# Nanobody substitutions against a LytTR family regulator

The target is a LytTR family transcriptional regulator from Cytophagales.

Target sequence: MNPLLPLSNHTSPRTNQVATIRVNDPLYGWRTRSIHELVMIRGAKGYSWLHWRDGSRHIMAYTLKHYELQLPNAAYIRIHQNCLVNRAFVQKVQLTHKGPMLHLSSGEKVAVSRRRWVSVKRALNPNPWTGVVEDHVPSASFAASDLD

Starting nanobody, numbered sequentially along the chain: QVQLQESGGGLVQAGGSLRLSCAASGRTFSLLSMGWFRQAPGKEREFVATIFLEEGVAYYTDSVKGRFTISRDNAKNTVYLQMNSLKPDDTAVYYCAATRDVGGRLRRESRYDYWGQGTQVTVSS

Folding the sequences together gives this model.
């Protein structure tokens, strides 16, 4: 099947069945976007803001939890009660006095909740052992955080 | 309810600038977005720009992109439309509009629950 198809018309495998999201563009109506261009999702009072690689943003009348359940959980990490991030866009982690901060390739900086930091750190660095850095590991995720 | 009051309209030479303001009062906590429409003589009222108040995300009709900037000051419940590089075709009555809901296209007048009285912008050649 085309990986750009809309969310979950498939009853099949648990992971990565989603390749596209339908968005309601406020000017042009319904459009289909690839999840690979989706940088992050921010929740707000029963709505979600989808942030795209090209800088565009779309409001959707779905909760953040709705997207968390629909999107591949290996690729999208809940970093805050109101924020879900595509790990492919995480450049580095900065430890600050107010807690961990992710720097995204979009230029955006987002806080990781204290409660979620352990699980987020594990998700961003699946092999914590030094010297076993796989090709797909986002090495930028932790390089700068070691400078404290 | 919500009341909207525009200000800042006037006469300006082509290439000039104006800044429109729209102050909201009343039960403003329920507003999701505020924006601007305009109506030139003999034409239908058309969408210009809108901004989502909490996130600051803005949308523009194509003819004003790069020339107009919408912004908000949530402490004052006010949105602004900075209009630069004005053209005679921008001459219109500009209306502030606000909505409480997401859904449907924000280009459509029927999506907006509240409207101001309008302010005239005239761009002379």
């Amino acid at each position: 099947m085309n990986p750009l198809l809309p969310l979950s018309n498939h009853t099949s495998p648990r992971t990565n069945q989603v390749a596209t999201i339908r968005v309601n563009d406020p000017l042009y109506g319904w459009r289909t976007r690839s999840i690979h261009e989706l940088v992050m999702i921010r929740g707000a009072k029963g709505y979600s803001w989808l942030h795209w690689r090209d800088g565009s943003r779309h409001i959707m009348a779905y909760t953040l939890k709705h997207y968390e359940l629909q999107l591949p959980n290996a690729a999208y990490i809940r970093i805050h009660q109101n924020c879900l991030v595509n790990r492919a866009f995480v450049q580095k982690v900065q430890l600050t006095h107010k807690g961990p901060m992710l720097h995204l390739s979009s230029g955006e900086k987002v806080a990781v909740s204290r409660r979620r930091w352990v699980s987020v750190k594990r998700a961003l660095n699946p092999n914590p052992w030094t010297g076993v850095v796989e090709d797909h590991v986002p090495s930028a995720s932790f390089a700068a955080s070691d400078l404290d | 309810q919500v009341q909207l009051q525009e200000s800042g309209g006037g006469l300006v030479q082509a290439g000039g600038s104006l800044r429109l303001s729209c102050a909201a009062s009343g039960r403003t906590f329920s507003l999701l977005s505020m924006g601007w429409f305009r109506q030139a003589p003999g034409k239908e009222r058309e969408f210009v720009a809108t901004i989502f108040l909490e996130e600051g995300v803005a949308y523009y009709t194509d003819s004003v992109k790069g020339r107009f900037t919408i912004s908000r000051d949530n402490a004052k419940n006010t949105v602004y439309l900075q209009m630069n590089s004005l053209k005679p075709d921008d001459t219109a009555v500009y209306y502030c509009a606000a909505t409480r809901d997401v859904g449907g296209r924000l280009r459509r007048e029927s999506r907006y629950d509240y409207w101001g009285q309008g302010t005239q912008v005239t761009v002379s050649s």

All structures and effects described here come from computer prediction, not from measurement.

## Where CDR2 and CDR3 meet the target

Q: What do E54→M and Y59→L in the binder's CDR2 do together with V102→I in CDR3?

A: Predicted affinity falls sharply. The mutant cannot be placed reliably, so its contacts are unknown. In the starting design, E54 has no lasting contact, Y59 rests on target P26 and hydrogen-bonds to the target R57 backbone, and V102 sits against target Y47, I59 and A61. No single substitution can be blamed, and the start remains the running best.

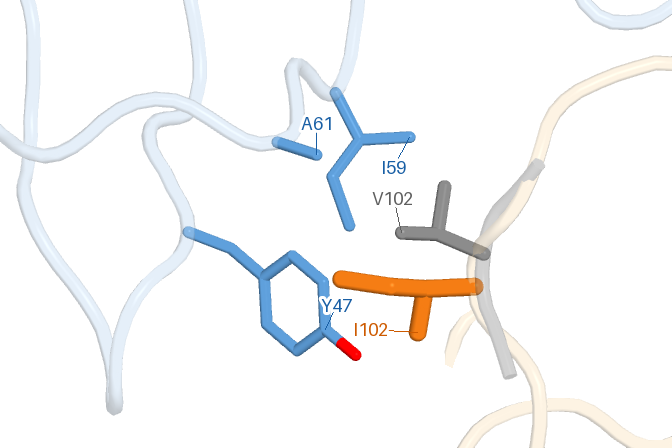
V102→I laid onto the starting pose near target Y47, I59 and A61, with the old side chain gray, the new one orange and target residues blue. Each close-up shows one of several predicted models, with close polar atoms joined by dashes; the text goes by what most predictions agree on, which may be fewer bonds.

Q: How does the binder respond to A58→T in CDR2 with V102→L and R105→P in CDR3?

A: Predicted binding hardly changes. Position 58 stays off the target, and leucine at 102 keeps target Y47 and I59 but loses A61. R105 only grazes the target's P26–G29 stretch, so proline, which brushes P26, probably gives up little. None is kept.

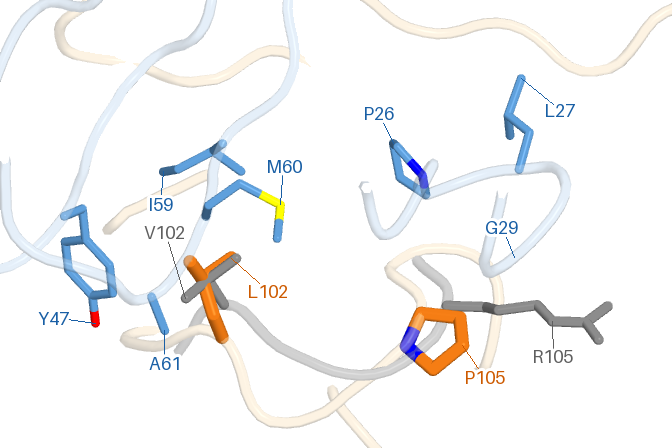
V102→L and R105→P with target P26, L27, Y47, I59 and A61.

Q: What happens with R107→K in CDR3?

A: The mutant is expected to bind about as well, and is set aside. Lysine still lies against target L27 but lacks arginine's hydrogen bond to that residue's backbone. Binder L32 gains contact with target Y47, while framework F47 leaves target L27. A long, positive side chain may be enough here.

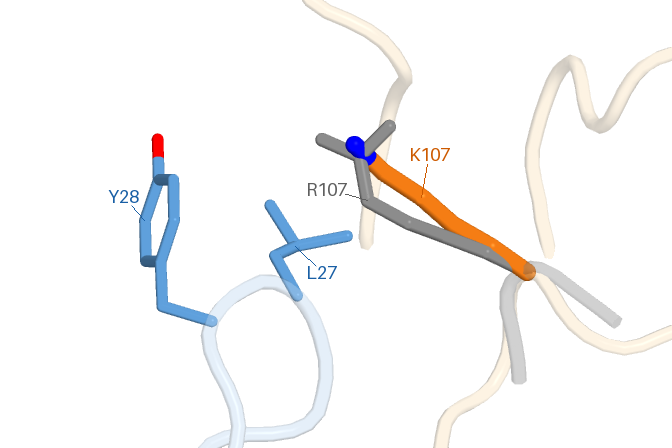
R107→K beside target L27 and Y28.

Q: What comes of E55→P in CDR2 with V102→P and R105→N?

A: The set is predicted to diminish binding and is dropped. P55 retains the contact with target W49, N105 skims target P26, and binder K65 gains a hydrogen bond to target Y28. However, P102 holds only target I59, losing Y47 and A61. That smaller footprint, or the stiffness of the prolines, could be responsible.

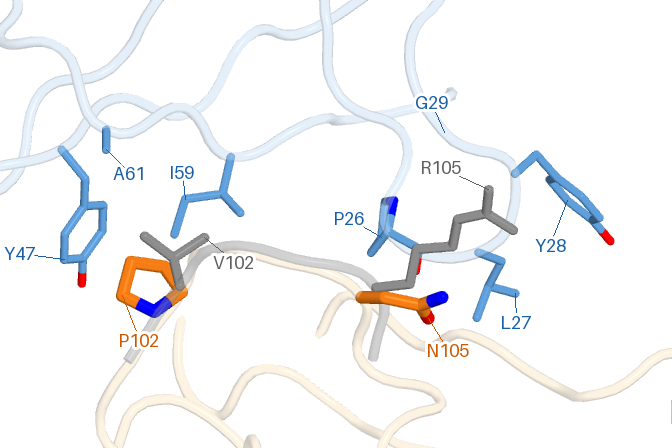
V102→P and R105→N with target P26, Y28, Y47, I59 and A61.

Q: What is the effect of R105→M alone?

A: Predicted affinity holds level. Methionine settles against target Y28, which arginine only grazed, and binder E55 gains a hydrogen bond to target W49. These additions bring no evident benefit, so the running best stands.

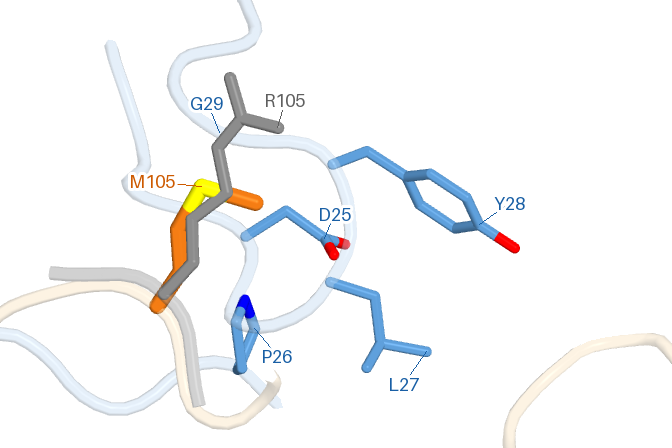
R105→M beside the target stretch from D25 to G29.

Q: How do E55→L and V57→F in CDR2 fare with V102→M?

A: Together they are expected to hurt. L55 still meets target W49, F57 meets target W49 and R57, and M102 covers the same residues as valine. Binder F52 and R105 even gain contacts with target P26. The contacts do not explain the decline, and the mutant is discarded.

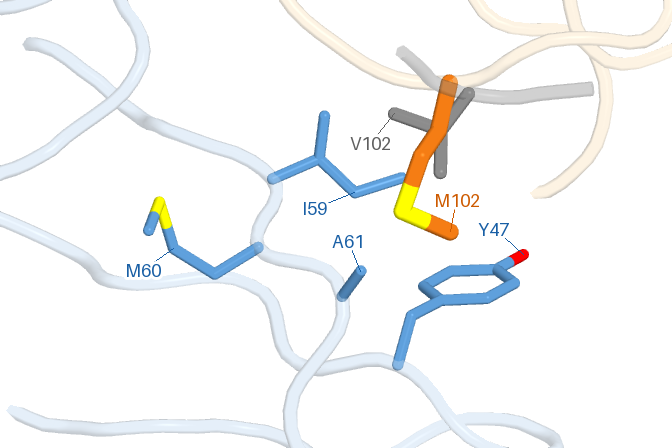
V102→M against target Y47, I59, M60 and A61.

Q: What follows from E55→D with R105→P and L106→Y in CDR3?

A: Predicted affinity falls, and none is retained. L106 lies against target P26, and their backbones share a hydrogen bond. Tyrosine loses that bond and only skims target P26 and I59, while P105 brushes target N24 and P26. New hydrogen bonds form from binder D55, E54 and G104 to target W49, Y47 and N24, respectively. A bulky ring may unseat CDR3, though this mutant does not isolate it.

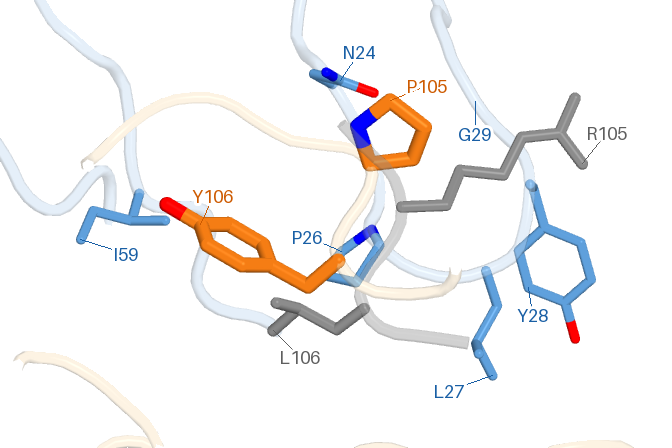
R105→P and L106→Y near target N24, P26, L27 and I59.

Q: What does V102→L do by itself?

A: It leaves predicted binding about the same. Leucine keeps valine's contacts with target Y47, I59 and A61 and also reaches M60. The extra nonpolar reach earns nothing apparent, and valine stays.

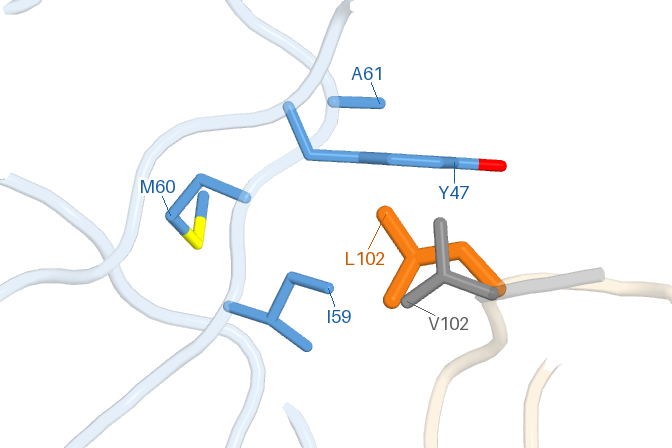
V102→L against target Y47, I59, M60 and A61.

## CDR3 along the target's P26–L27 loop

Q: What does R105→N do by itself?

A: It is predicted to boost binding, and this mutant becomes the running best. Asparagine only brushes target P26, where arginine grazed P26–G29, and binder L32 now meets target Y47. That contact also appeared with R107→K without benefit, so it is an incomplete explanation. Asparagine may favor a useful CDR3 shape. The earlier loss involving R105→N probably came from the accompanying prolines.

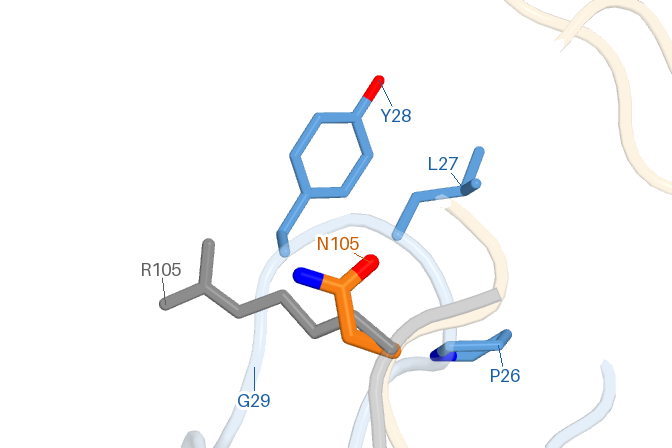
R105→N beside target P26, L27, Y28 and G29.

Q: With N105 in place, what about R107→L?

A: Predicted affinity drops, so arginine stays. Leucine loses both the side-chain contact and the backbone hydrogen bond at target L27, and merely grazes P26. Also gone are binder L106's backbone bond to target P26, V57's contact with target R57 and D62's bond to target Y28. Since lysine was tolerated, length or positive charge may help seat this loop.

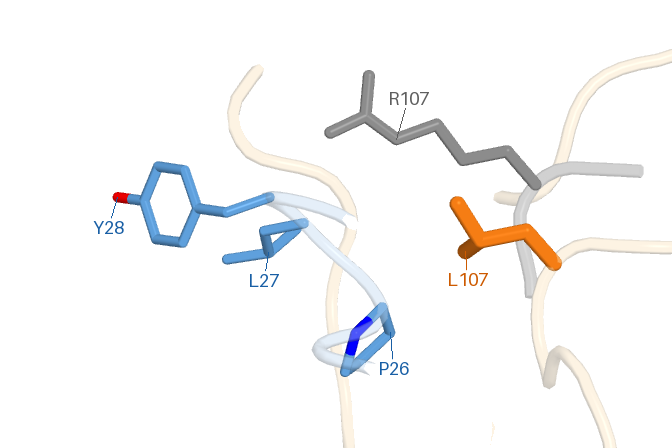
R107→L near target P26, L27 and Y28.

## The CDR2 face and neighboring CDR3

Q: How does the binder take Y59→M?

A: This substitution is predicted to diminish binding greatly and is rejected. No dependable binding position emerges. In the running best, the tyrosine ring lies against target P26 and L27 and the residue hydrogen-bonds to the target R57 backbone. Methionine is nonpolar but offers neither a flat ring nor a hydroxyl.

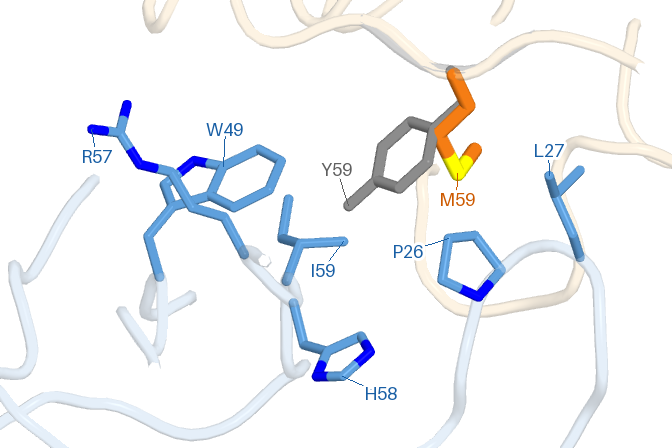
Y59→M laid onto the running best's pose near target P26, L27 and R57.

Q: And Y59→Q?

A: Predicted affinity falls steeply, again without a trustworthy model of the complex, and tyrosine stays. Glutamine can form hydrogen bonds but is shorter and lacks a ring. Along with methionine and the earlier mutant containing leucine, this suggests that tyrosine's shape and reach between the target's loop and strand matter.

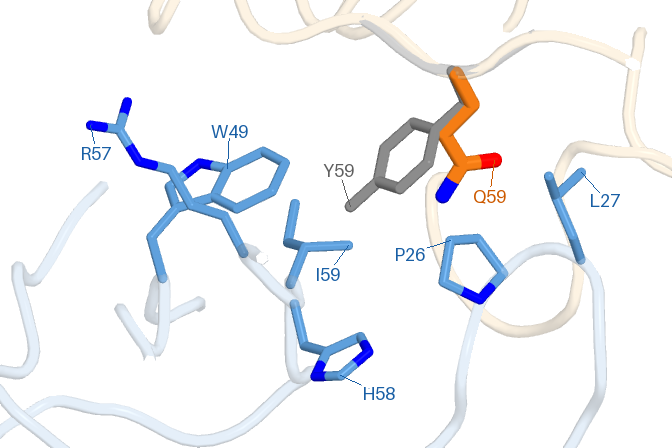
Y59→Q laid onto the running best's pose near target P26, L27 and R57.

Q: What results from L106→I?

A: No real change in binding is predicted, and it is not adopted. Isoleucine preserves the backbone bond to target P26 and the contacts with P26 and L27. Binder E54 gains a hydrogen bond to target Y47, and E55 forms salt bridges with target R42 and R57. Meanwhile, binder F47 and D62 lose target L27 and Y28, respectively, so gains and losses may cancel.

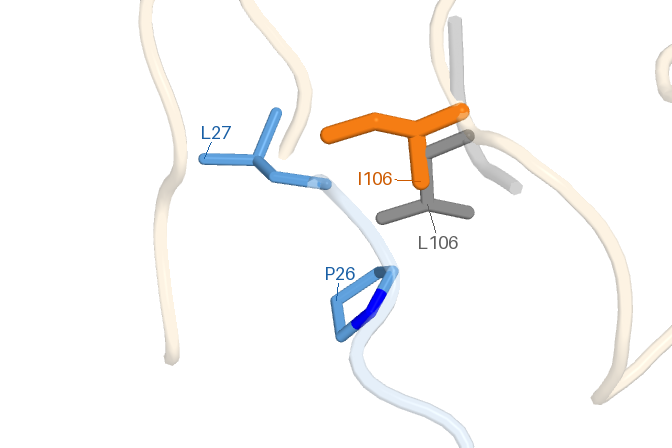
L106→I against target P26 and L27.

Q: What is the outcome of E54→S?

A: It is expected to help and joins N105 in the running best. Glutamate only brushed target Y47, whereas serine hydrogen-bonds to target W49. Binder E55 gains a hydrogen bond to target H51 and a salt bridge with target R57, and V102 reaches target M60. A small polar residue may let CDR2 sit more snugly on these strands.

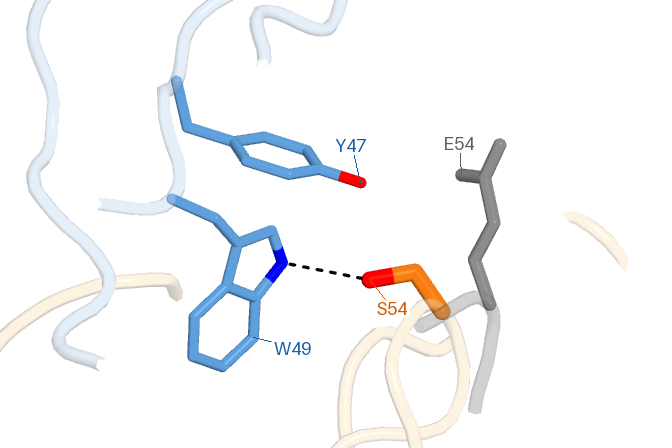
E54→S beside target Y47 and W49.

## CDR3 and CDR1 around target Y47

Q: How does V102→L fare with N105 and S54 present?

A: Here it is expected to hurt, so valine is retained. Both side chains contact target Y47, I59, M60 and A61, but binder L106 loses target L27. With valine already reaching M60, leucine's extra bulk may just displace CDR3. A substitution that is neutral in one background can be costly in another.

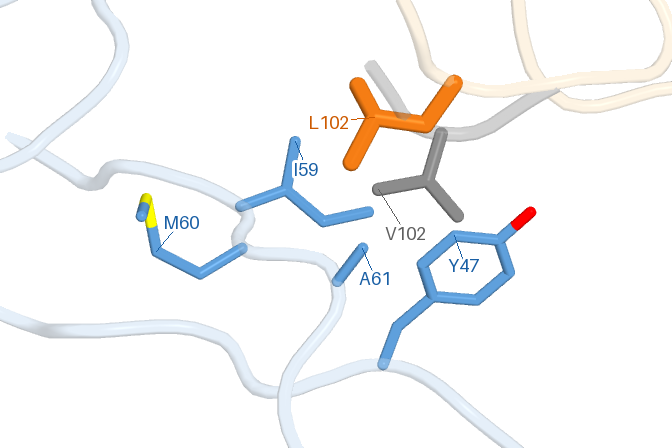
V102→L with target Y47, I59, M60 and A61.

Q: What does D101→G in CDR3 do?

A: Predicted affinity is essentially unchanged, and aspartate stays. Neither residue makes a lasting contact with the target. Binder D62 loses its hydrogen bond to target Y28, which suggests that this bond contributes little.

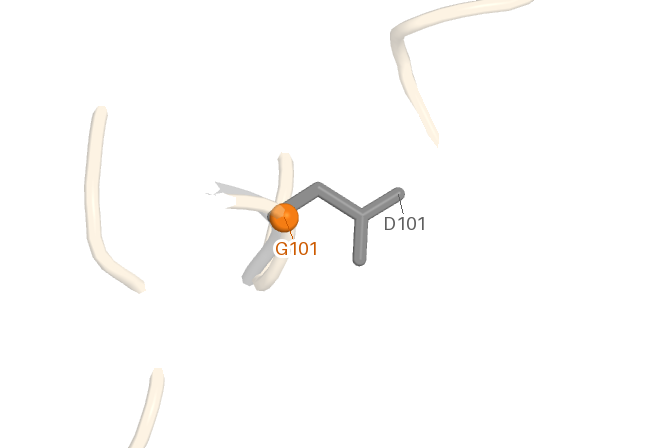
D101→G, with no target residue near enough to draw.

Q: What do L32→M in CDR1 and T99→I and L106→I in CDR3 do together?

A: Predicted affinity rises, and all three are carried forward. M32 meets target Y47 as leucine did, position 99 stays off the target, and I106 keeps its hold on target P26 and L27. Binder F47 and D62 lose their contacts with target L27 and Y28. The contacts do not account for the gain. L106→I alone was neutral earlier, but credit cannot be assigned within this set.

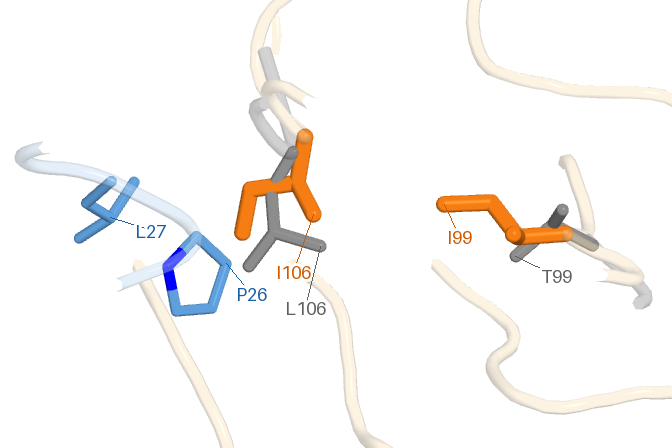
L106→I and T99→I, with target P26 and L27.

## What the target wants from a binder

The best design overall carries L32→M, E54→S, T99→I, R105→N and L106→I. It is predicted to bind far better than the start, with moderate confidence in the modelled interface.

Final sequence: QVQLQESGGGLVQAGGSLRLSCAASGRTFSLMSMGWFRQAPGKEREFVATIFLSEGVAYYTDSVKGRFTISRDNAKNTVYLQMNSLKPDDTAVYYCAAIRDVGGNIRRESRYDYWGQGTQVTVSS

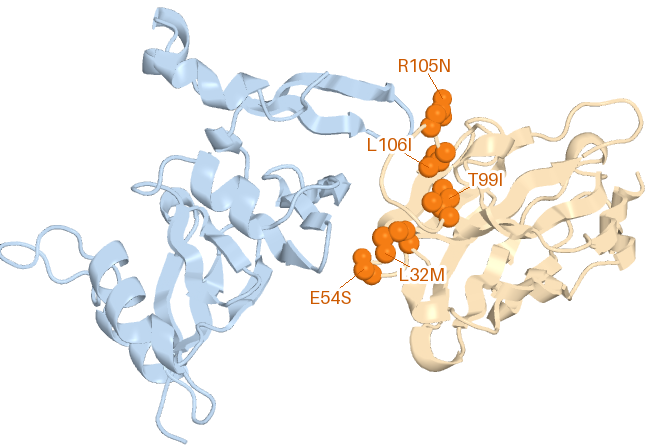
The whole final complex, with the target pale blue, the binder pale orange and side chains that differ from the start as orange spheres.

At the target's P26–L27 loop, the predictions favor tyrosine at binder position 59, leucine or isoleucine at 106 with a backbone bond to P26, and a long, positive side chain at 107. Y59 no longer bonds to the target R57 backbone in the final model, so its ring may matter more than that bond. Asparagine is favored at 105 despite making little contact.

On the target's strands, they favor compact valine at binder position 102, against target Y47, I59, M60 and A61, and methionine or leucine at 32 beside target Y47. Around target W49, the favored design has aromatic F52, small polar S54 and nonpolar V57, with acidic E55 reaching target H51 and R57.

The predictions argue against replacing binder Y59 and against leucine at 107, or at 102 once S54 and N105 are present. Prolines at 55 and 102, leucine or aspartate at 55, phenylalanine at 57, methionine at 102 and tyrosine at 106 are also suspect, though they were tested only in combinations. Added contacts alone often leave predicted affinity no higher.